The target is a DUF6504 domain-containing protein from an Anaerolineae bacterium, and the sequence used here may be a single domain of it.

Target sequence: MPTTIFQLITVELPVGAGHDALPAAFWWHGRRYEIAGYGRRWQDEDESWQHLLAQTRAGDTVELRRHGQTGEWQLARAWWQDAAV

The binder is a 123-residue nanobody (VHH), numbered sequentially along its chain.

Starting sequence: QVQLVESGGGLVQAGGSLRLSCTASGRTSDLWQVAWFRQAPGKERDRVSAILLSNGFAWYHDSVKGRFTISRDNAKNTVYLQMNSLKPEDTAVYYCAAISNLPSGSDDPYDYWGQGTQVTVSS

Backbone model:
């Protein structure tokens, strides 16, 4: 079962990437998560959020989402390899 | 739809090696990640290793780092788990599982599962 979070995160974009690039890393609760790759992408029916599955280098699967109007990023859900707090 | 079939399981003495294969068929171009899970009797199913099909990035659980190697052959739609220096604690049914790039409403990101292959490591 995933951990439901839906909290704002700070993302790092790849070097030289534009504003609509996918994150290379994100920060949540003072910890940095490097992204190893991207998978499934989808959009809410009302187009408010654009969702992305990603795997961290630590092996976690995370669902990130970006608000379609504000560009803010959130960590929506996580399947932590170890139990997370 | 995608079907996953494992092979390569068997009985081996401690310190031995086995190579598991996971062959995918069907709409394999939709797959994003392949992982190996294992489940011993009375234990929860644990992810052992995973590989991203797009870039080959490999992840290993700490209990198998340095002993197991995951690899892919995209031309054959096959992912391998080379298991070296096997221990009795590695005895389990090993399952291949895959995450697709297609939308899913499920709480489990793994859309497809194989039937499993038994690995038994005797002391």
């Amino acid at each position: 079962m995933p951990t439901t979070i839906f909290q704002l995160i700070t993302v790092e974009l790849p070097v030289g990437a534009g504003h609509d690039a996918l994150p290379a890393a994100f920060w949540w609760h003072g910890r940095r998560y490097e992204i190893a790759g991207y998978g499934r992408r989808w959009q809410d029916e009302d187009e408010s959020w654009q969702h992305l599955l990603a795997q961290t280098r630590a092996g976690d699967t995370v669902e990130l989402r970006r608000h379609g109007q504000t560009g803010e990023w959130q960590l929506a859900r996580a399947w932590w390899q170890d139990a997370a707090v | 739809q995608v079907q996953l079939v494992e092979s390569g399981g068997g009985l081996v003495q401690a310190g031995g090696s086995l190579r598991l294969s996971c062959t995918a068929s069907g709409r394999t171009s939709d797959l994003w990640q392949v992982a190996w899970f294992r489940q011993a009797p009375g234990k929860e199913r644990d992810r052992v290793s995973a590989i991203l099909l797009s870039n080959g990035f490999a992840w290993y659980h700490d209990s198998v780092k340095g002993r197991f190697t995951i690899s892919r052959d995209n031309a054959k739609n096959t992912v391998y788990l080379q298991m070296n220096s096997l221990k009795p604690e590695d005895t389990a049914v090993y399952y291949c599982a895959a995450i697709s790039n297609l939308p899913s409403g499920s709480d489990d990101p793994y859309d497809y599962w194989g039937q499993g292959t038994q690995v038994t490591v005797s002391s």

The site on the target spans strand residues Ala36 to Arg40, Leu53 to Thr56, Gly59 to Thr61 and Trp79, along with loop residues including Arg57, Ala58 and Gln81. All structures here are modeled, and every verdict on binding is a prediction drawn from them, not a measurement. Each mutant is built on, and compared with, the best design so far, called the baseline.

## Mutant 1: P109L

Pro109, in the binder's CDR3, rests against target Trp79 and hydrogen-bonds through its backbone to Arg40. Swapped into the starting design, P109L greatly boosts predicted binding. Leucine gives up that hydrogen bond but touches both Trp79 and Thr61, while binder Trp32 also reaches Thr61. The longer nonpolar side chain probably fills this space better. P109L joins the baseline.

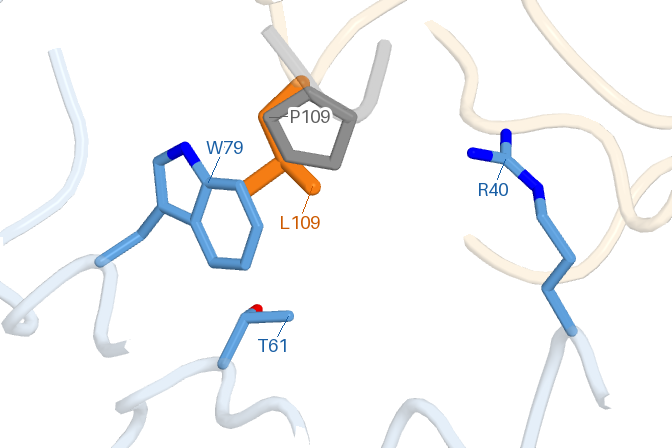
P109L beside target Arg40, Thr61 and Trp79, with the old side chain gray, the new one orange and target residues blue. Dashes in these pictures mark polar contacts in a single prediction; the text goes by what most predictions agree on, which may be fewer bonds.

## Mutant 2: L52F/N55Q

In CDR2, Leu52 lies against target Ala36, Gly37 and Gln55, and Asn55 hydrogen-bonds to the Ala36 backbone. With L52F/N55Q, predicted affinity is much worse. The complex cannot be modeled reliably, so there are no new contacts to read. Both replacements are larger and may crowd the strand, but neither can be singled out.

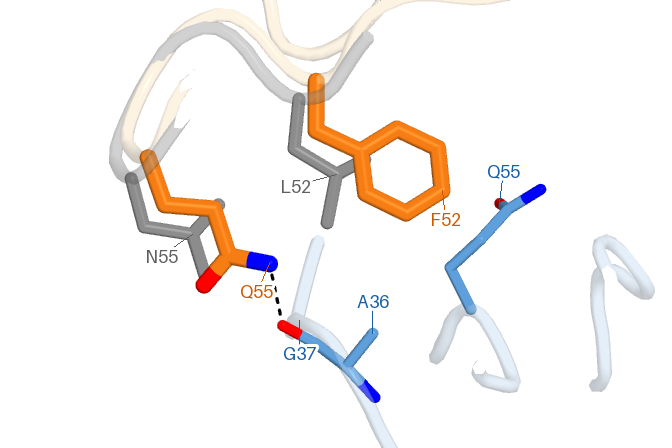
L52F/N55Q with target Ala36, Gly37 and Gln55.

## Mutant 3: F57S

Phe57 of CDR2 sits against target Ala36 and Arg57. When F57S is introduced, predicted binding worsens. Serine only grazes Ala36, and the binder's framework residues Phe37 and Trp113 lose touch with target Val85. A small polar side chain probably leaves bare the surface that the ring covers.

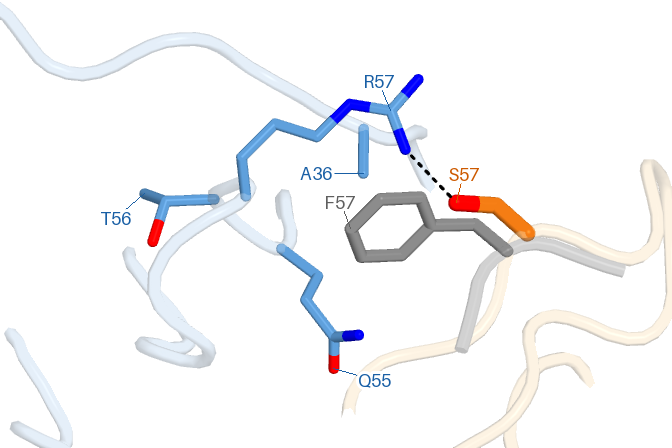
F57S with target Ala36, Gln55, Thr56 and Arg57.

## Mutant 4: L52V

L52V shortens the binder side chain that spans target Ala36, Gly37 and Gln55. In silico, affinity declines relative to the baseline. Valine keeps Gly37 and Gln55 but misses Ala36, and binder Trp32 loses its hydrogen bond to the target's Tyr38 backbone. Although still hydrophobic, valine seems too short to cover the patch.

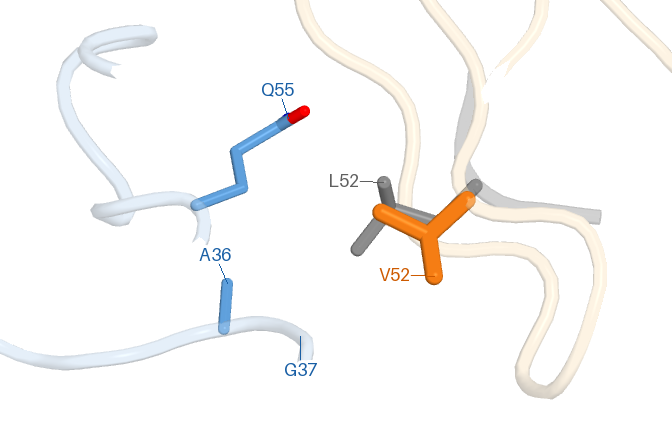
L52V with target Ala36, Gly37 and Gln55.

## Mutant 5: N55L/W59G

Binder Asn55 bonds to the target's Ala36 backbone. Trp59, also in CDR2, lies along target Ala58, Gly59 and Gln81, hydrogen-bonding to Gln81 and the Ala58 backbone. Placed in the baseline, N55L/W59G severely impairs predicted binding. Both new residues merely brush the target, and their predecessors' hydrogen bonds vanish. Removing the broad indole ring is plausibly costly, though its share cannot be separated from that of N55L.

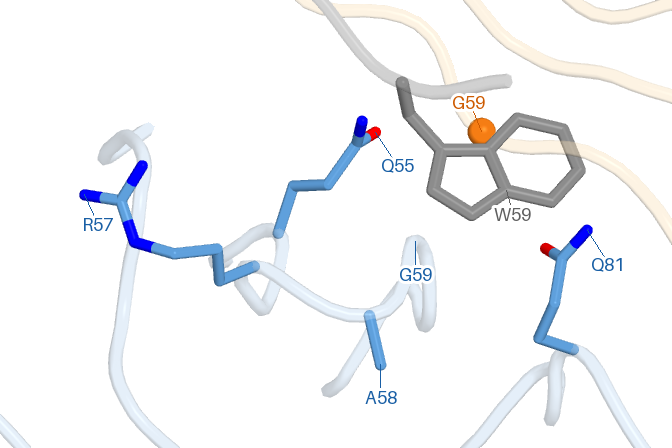
W59G with target Gln55, Arg57, Ala58, Gly59 and Gln81.

## Mutant 6: L52I

L52I replaces the binder's leucine over target Ala36, Gly37 and Gln55 with its isomer. Predicted affinity is maintained. Isoleucine touches Ala36 and Gln55, though not Gly37. The Trp32 bond to target Tyr38 disappears here too, so valine's deficit more likely reflects its size and the missed Ala36. The baseline keeps leucine.

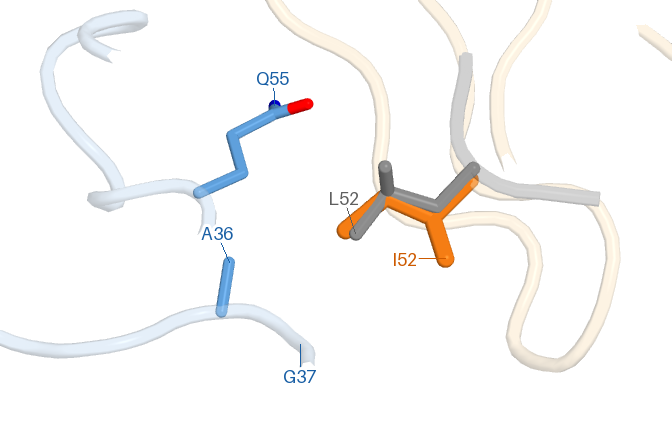
L52I with target Ala36, Gly37 and Gln55.

## Mutant 7: L52I/S100R

The same change over target Ala36, Gly37 and Gln55 is now paired with one at CDR3 Ser100, whose backbone hydrogen-bonds to target Arg40. For L52I/S100R, modeled binding worsens. Both positions keep their partners, so their contacts do not explain the drop. Since L52I alone is neutral, suspicion falls on S100R, which may bring unwelcome bulk or positive charge near Arg40.

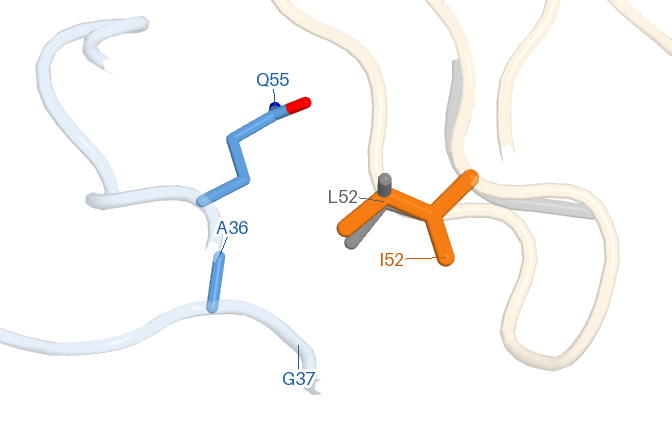
L52I with target Ala36, Gly37 and Gln55.

## Mutant 8: Q33R

Gln33 in CDR1 hydrogen-bonds to target Gln55. The Q33R mutant's computed affinity falls far below the baseline's. Yet arginine keeps that bond, leans on Gln55 and adds a bond to Thr61, while binder Trp32 loses Thr61. Confining a long, charged side chain here may cost more than its hydrogen bonds repay.

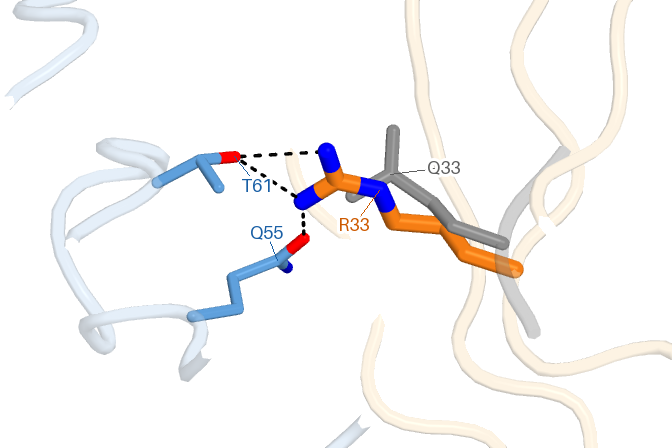
Q33R with target Gln55 and Thr61.

## Mutant 9: F57D

F57D puts an acid in place of the binder's ring against target Ala36 and Arg57. The change impairs predicted binding. Aspartate forms a salt bridge with Arg57 but abandons Ala36, and the framework again loses target Val85. Together with serine, this suggests that nonpolar coverage matters more here than charge pairing.

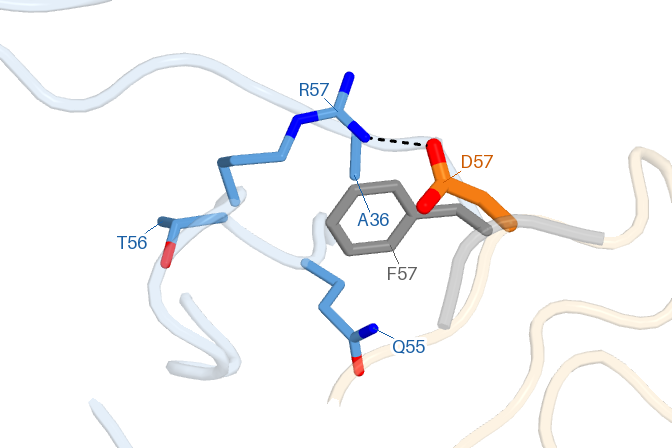
F57D with target Ala36, Gln55, Thr56 and Arg57.

## Mutant 10: L109T

Binder Leu109 contacts target Thr61 and Trp79. With L109T, predicted affinity is sharply reduced. Threonine touches the same residues, but binder Trp32, Phe37 and Asn101 lose target Thr61, Val85 and Gly39, respectively. A smaller, partly polar side chain probably fills the space poorly, even with unchanged partners.

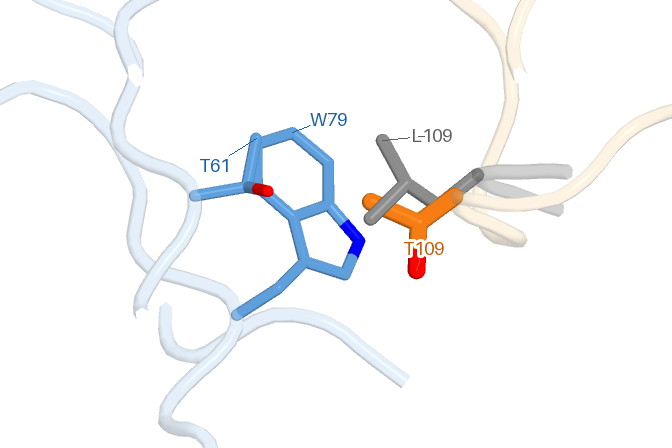
L109T with target Thr61 and Trp79.

## Mutant 11: N101L

Asn101 in CDR3 lies against target Gly39 and hydrogen-bonds to the Arg40 backbone. When N101L is made, predicted binding improves. Leucine loses the bond and keeps the Gly39 contact. Glycine leaves the strand surface exposed, and leucine may cover it without the cost of stripping water from an amide. N101L is carried forward alongside P109L.

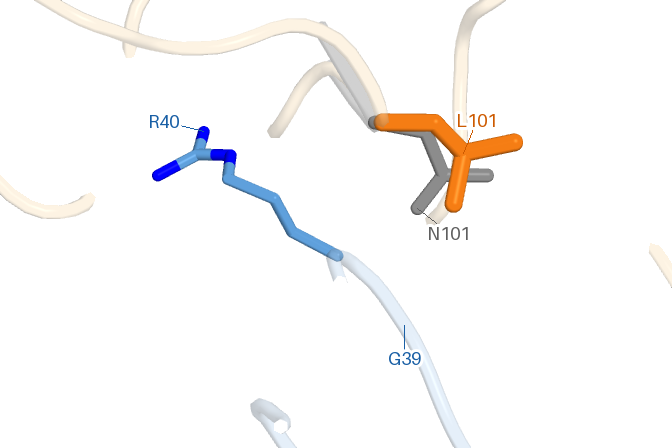
N101L with target Gly39 and Arg40.

## Mutant 12: N55S/L109P

Binder Asn55 bonds to the target's Ala36 backbone, and Leu109 touches Thr61 and Trp79. In silico, N55S/L109P binds less well than the baseline. Serine makes no lasting contact, and the restored proline touches Trp79 but not Thr61. The first mutant suggests that this reversion is costly, leaving the effect of N55S unresolved.

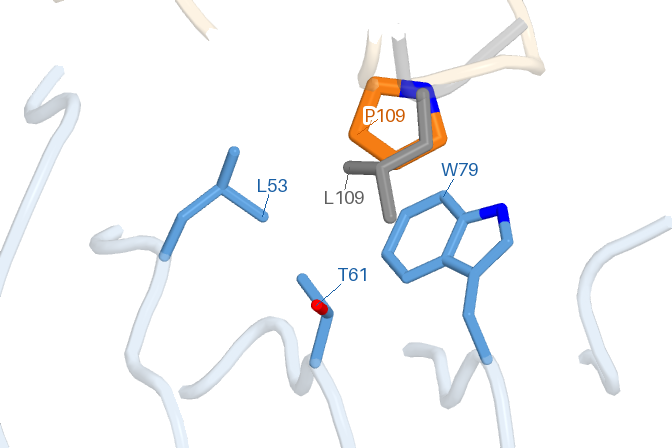
L109P with target Leu53, Thr61 and Trp79.

## Mutant 13: W32Y/S100Y

Trp32 in CDR1 spreads over target Tyr38, Gly39, Leu53, Ala54, Gln55 and Thr61 and bonds to the Tyr38 backbone. Binder Ser100 makes its backbone bond to Arg40. Swapped into the baseline, W32Y/S100Y greatly weakens predicted binding. Tyr100 preserves its bond. Tyr32 hydrogen-bonds to target Gly37 and Gln55 instead, and lies only along Gly37 to Gly39. Lost packing across the strands is a likely cause, although bulk at position 100 may contribute.

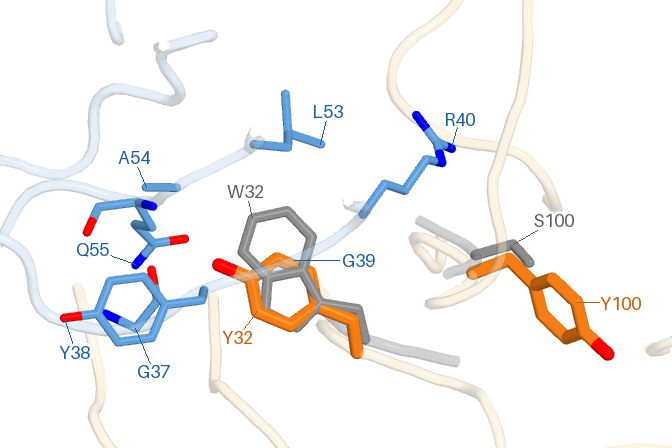
W32Y/S100Y with target Gly37 to Arg40 and Leu53 to Gln55.

## Mutant 14: G105S

Gly105 in CDR3 has no persistent contact with the target. With G105S, predicted affinity stays about level. Serine also stays clear of the target, which probably explains the tolerance, and new hydrogen bonds elsewhere bring no evident benefit. The baseline keeps glycine.

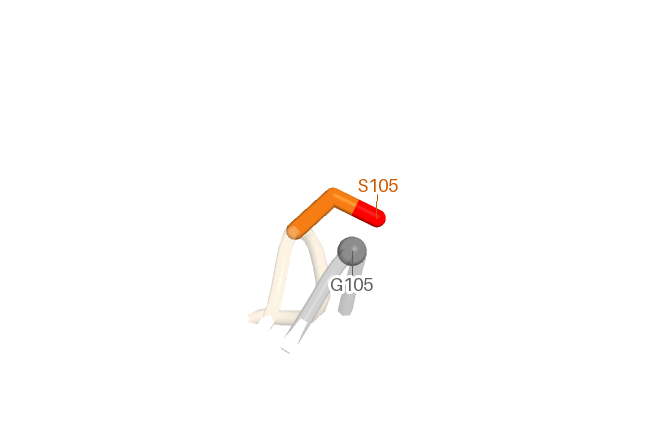
G105S, with no target residue near enough to be drawn.

## Mutant 15: Q33L/S54D

Binder Gln33 hydrogen-bonds to target Gln55, while Ser54 in CDR2 makes no regular contact. For Q33L/S54D, modeled binding improves. Leu33 rests against Gln55, Asp54 just grazes target Tyr38, and binder Tyr110 gains contact with Val85. A compact nonpolar residue at 33 would fit the poor showing of arginine, but neither mutation is tested alone. Both enter the baseline.

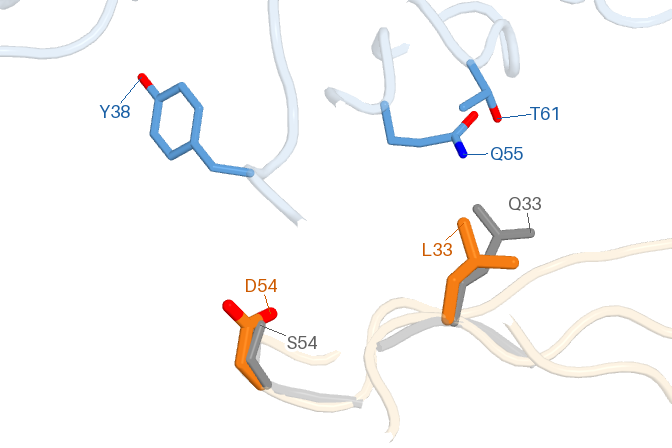
Q33L/S54D with target Tyr38, Gln55 and Thr61.

## Mutant 16: I99K

Ile99 in CDR3 only skims target Arg40 and Leu53. The I99K mutant's computed affinity is on par with the baseline's. Lysine still skims Leu53. Elsewhere, binder Pro103 gains contact with target Arg40 as Ser100 loses its bond there, among other shifts that may offset one another. Isoleucine is retained.

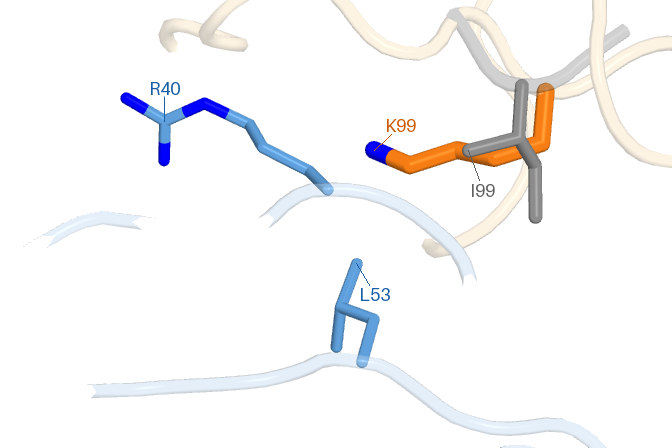
I99K with target Arg40 and Leu53.

## Mutant 17: F57M

F57M exchanges the binder's ring against target Ala36 and Arg57 for a flexible nonpolar chain. The change leaves predicted binding essentially unaltered. Methionine keeps Ala36 but not Arg57, and binder Asn55 loses its hydrogen bond. Compared with serine and aspartate, this suggests that covering Ala36 matters more than being aromatic. The baseline keeps phenylalanine.

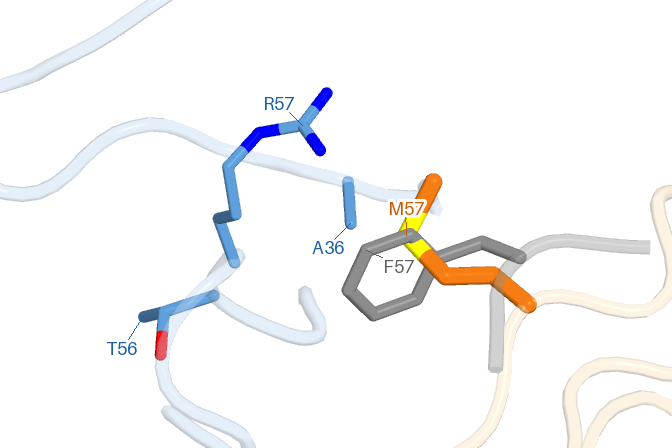
F57M with target Ala36, Thr56 and Arg57.

## The resulting design

The best design is mutant 15, which carries Q33L/S54D/N101L/P109L. It is predicted to bind far better than the starting nanobody, and its interface is modeled with confidence.

Final sequence: QVQLVESGGGLVQAGGSLRLSCTASGRTSDLWLVAWFRQAPGKERDRVSAILLDNGFAWYHDSVKGRFTISRDNAKNTVYLQMNSLKPEDTAVYYCAAISLLPSGSDDLYDYWGQGTQVTVSS

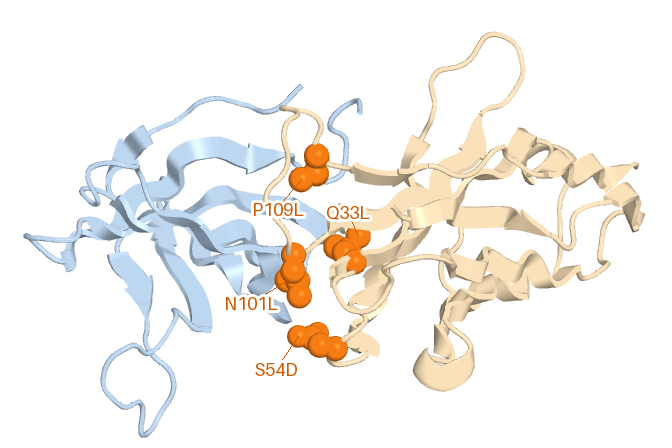
The whole final complex, with the target pale blue, the binder pale orange and side chains that differ from the start as orange spheres.

## What the target asks of a binder

The predictions favor nonpolar side chains of suitable size laid across the target's strands. The clearest cases are leucine at binder position 109, against Thr61 and Trp79, and at 101, over Gly39. Around target Ala36, they favor leucine or isoleucine at 52 and phenylalanine or methionine at 57. Leu33, against target Gln55, is supported only together with Asp54.

Binder Trp32 and Trp59 make broad contacts and appear worth keeping, though each is replaced only in a double mutant. The same caveat applies to Asn55. Target Arg40 is held by a salt bridge from binder Asp111 and the backbones of Ser100 and Leu102, while binder Arg47 bonds to the target's Gly59 backbone. Binder Phe37, Tyr110 and Trp113 gather around target Val85. Positions 99 and 105 tolerate the changes tried.

The predictions disfavor valine at 52, small polar or acidic residues at 57, threonine or proline at 109, and arginine at 33 and probably 100. On this surface, an added hydrogen bond or salt bridge is not by itself a reason to expect tighter binding, especially when it displaces nonpolar packing.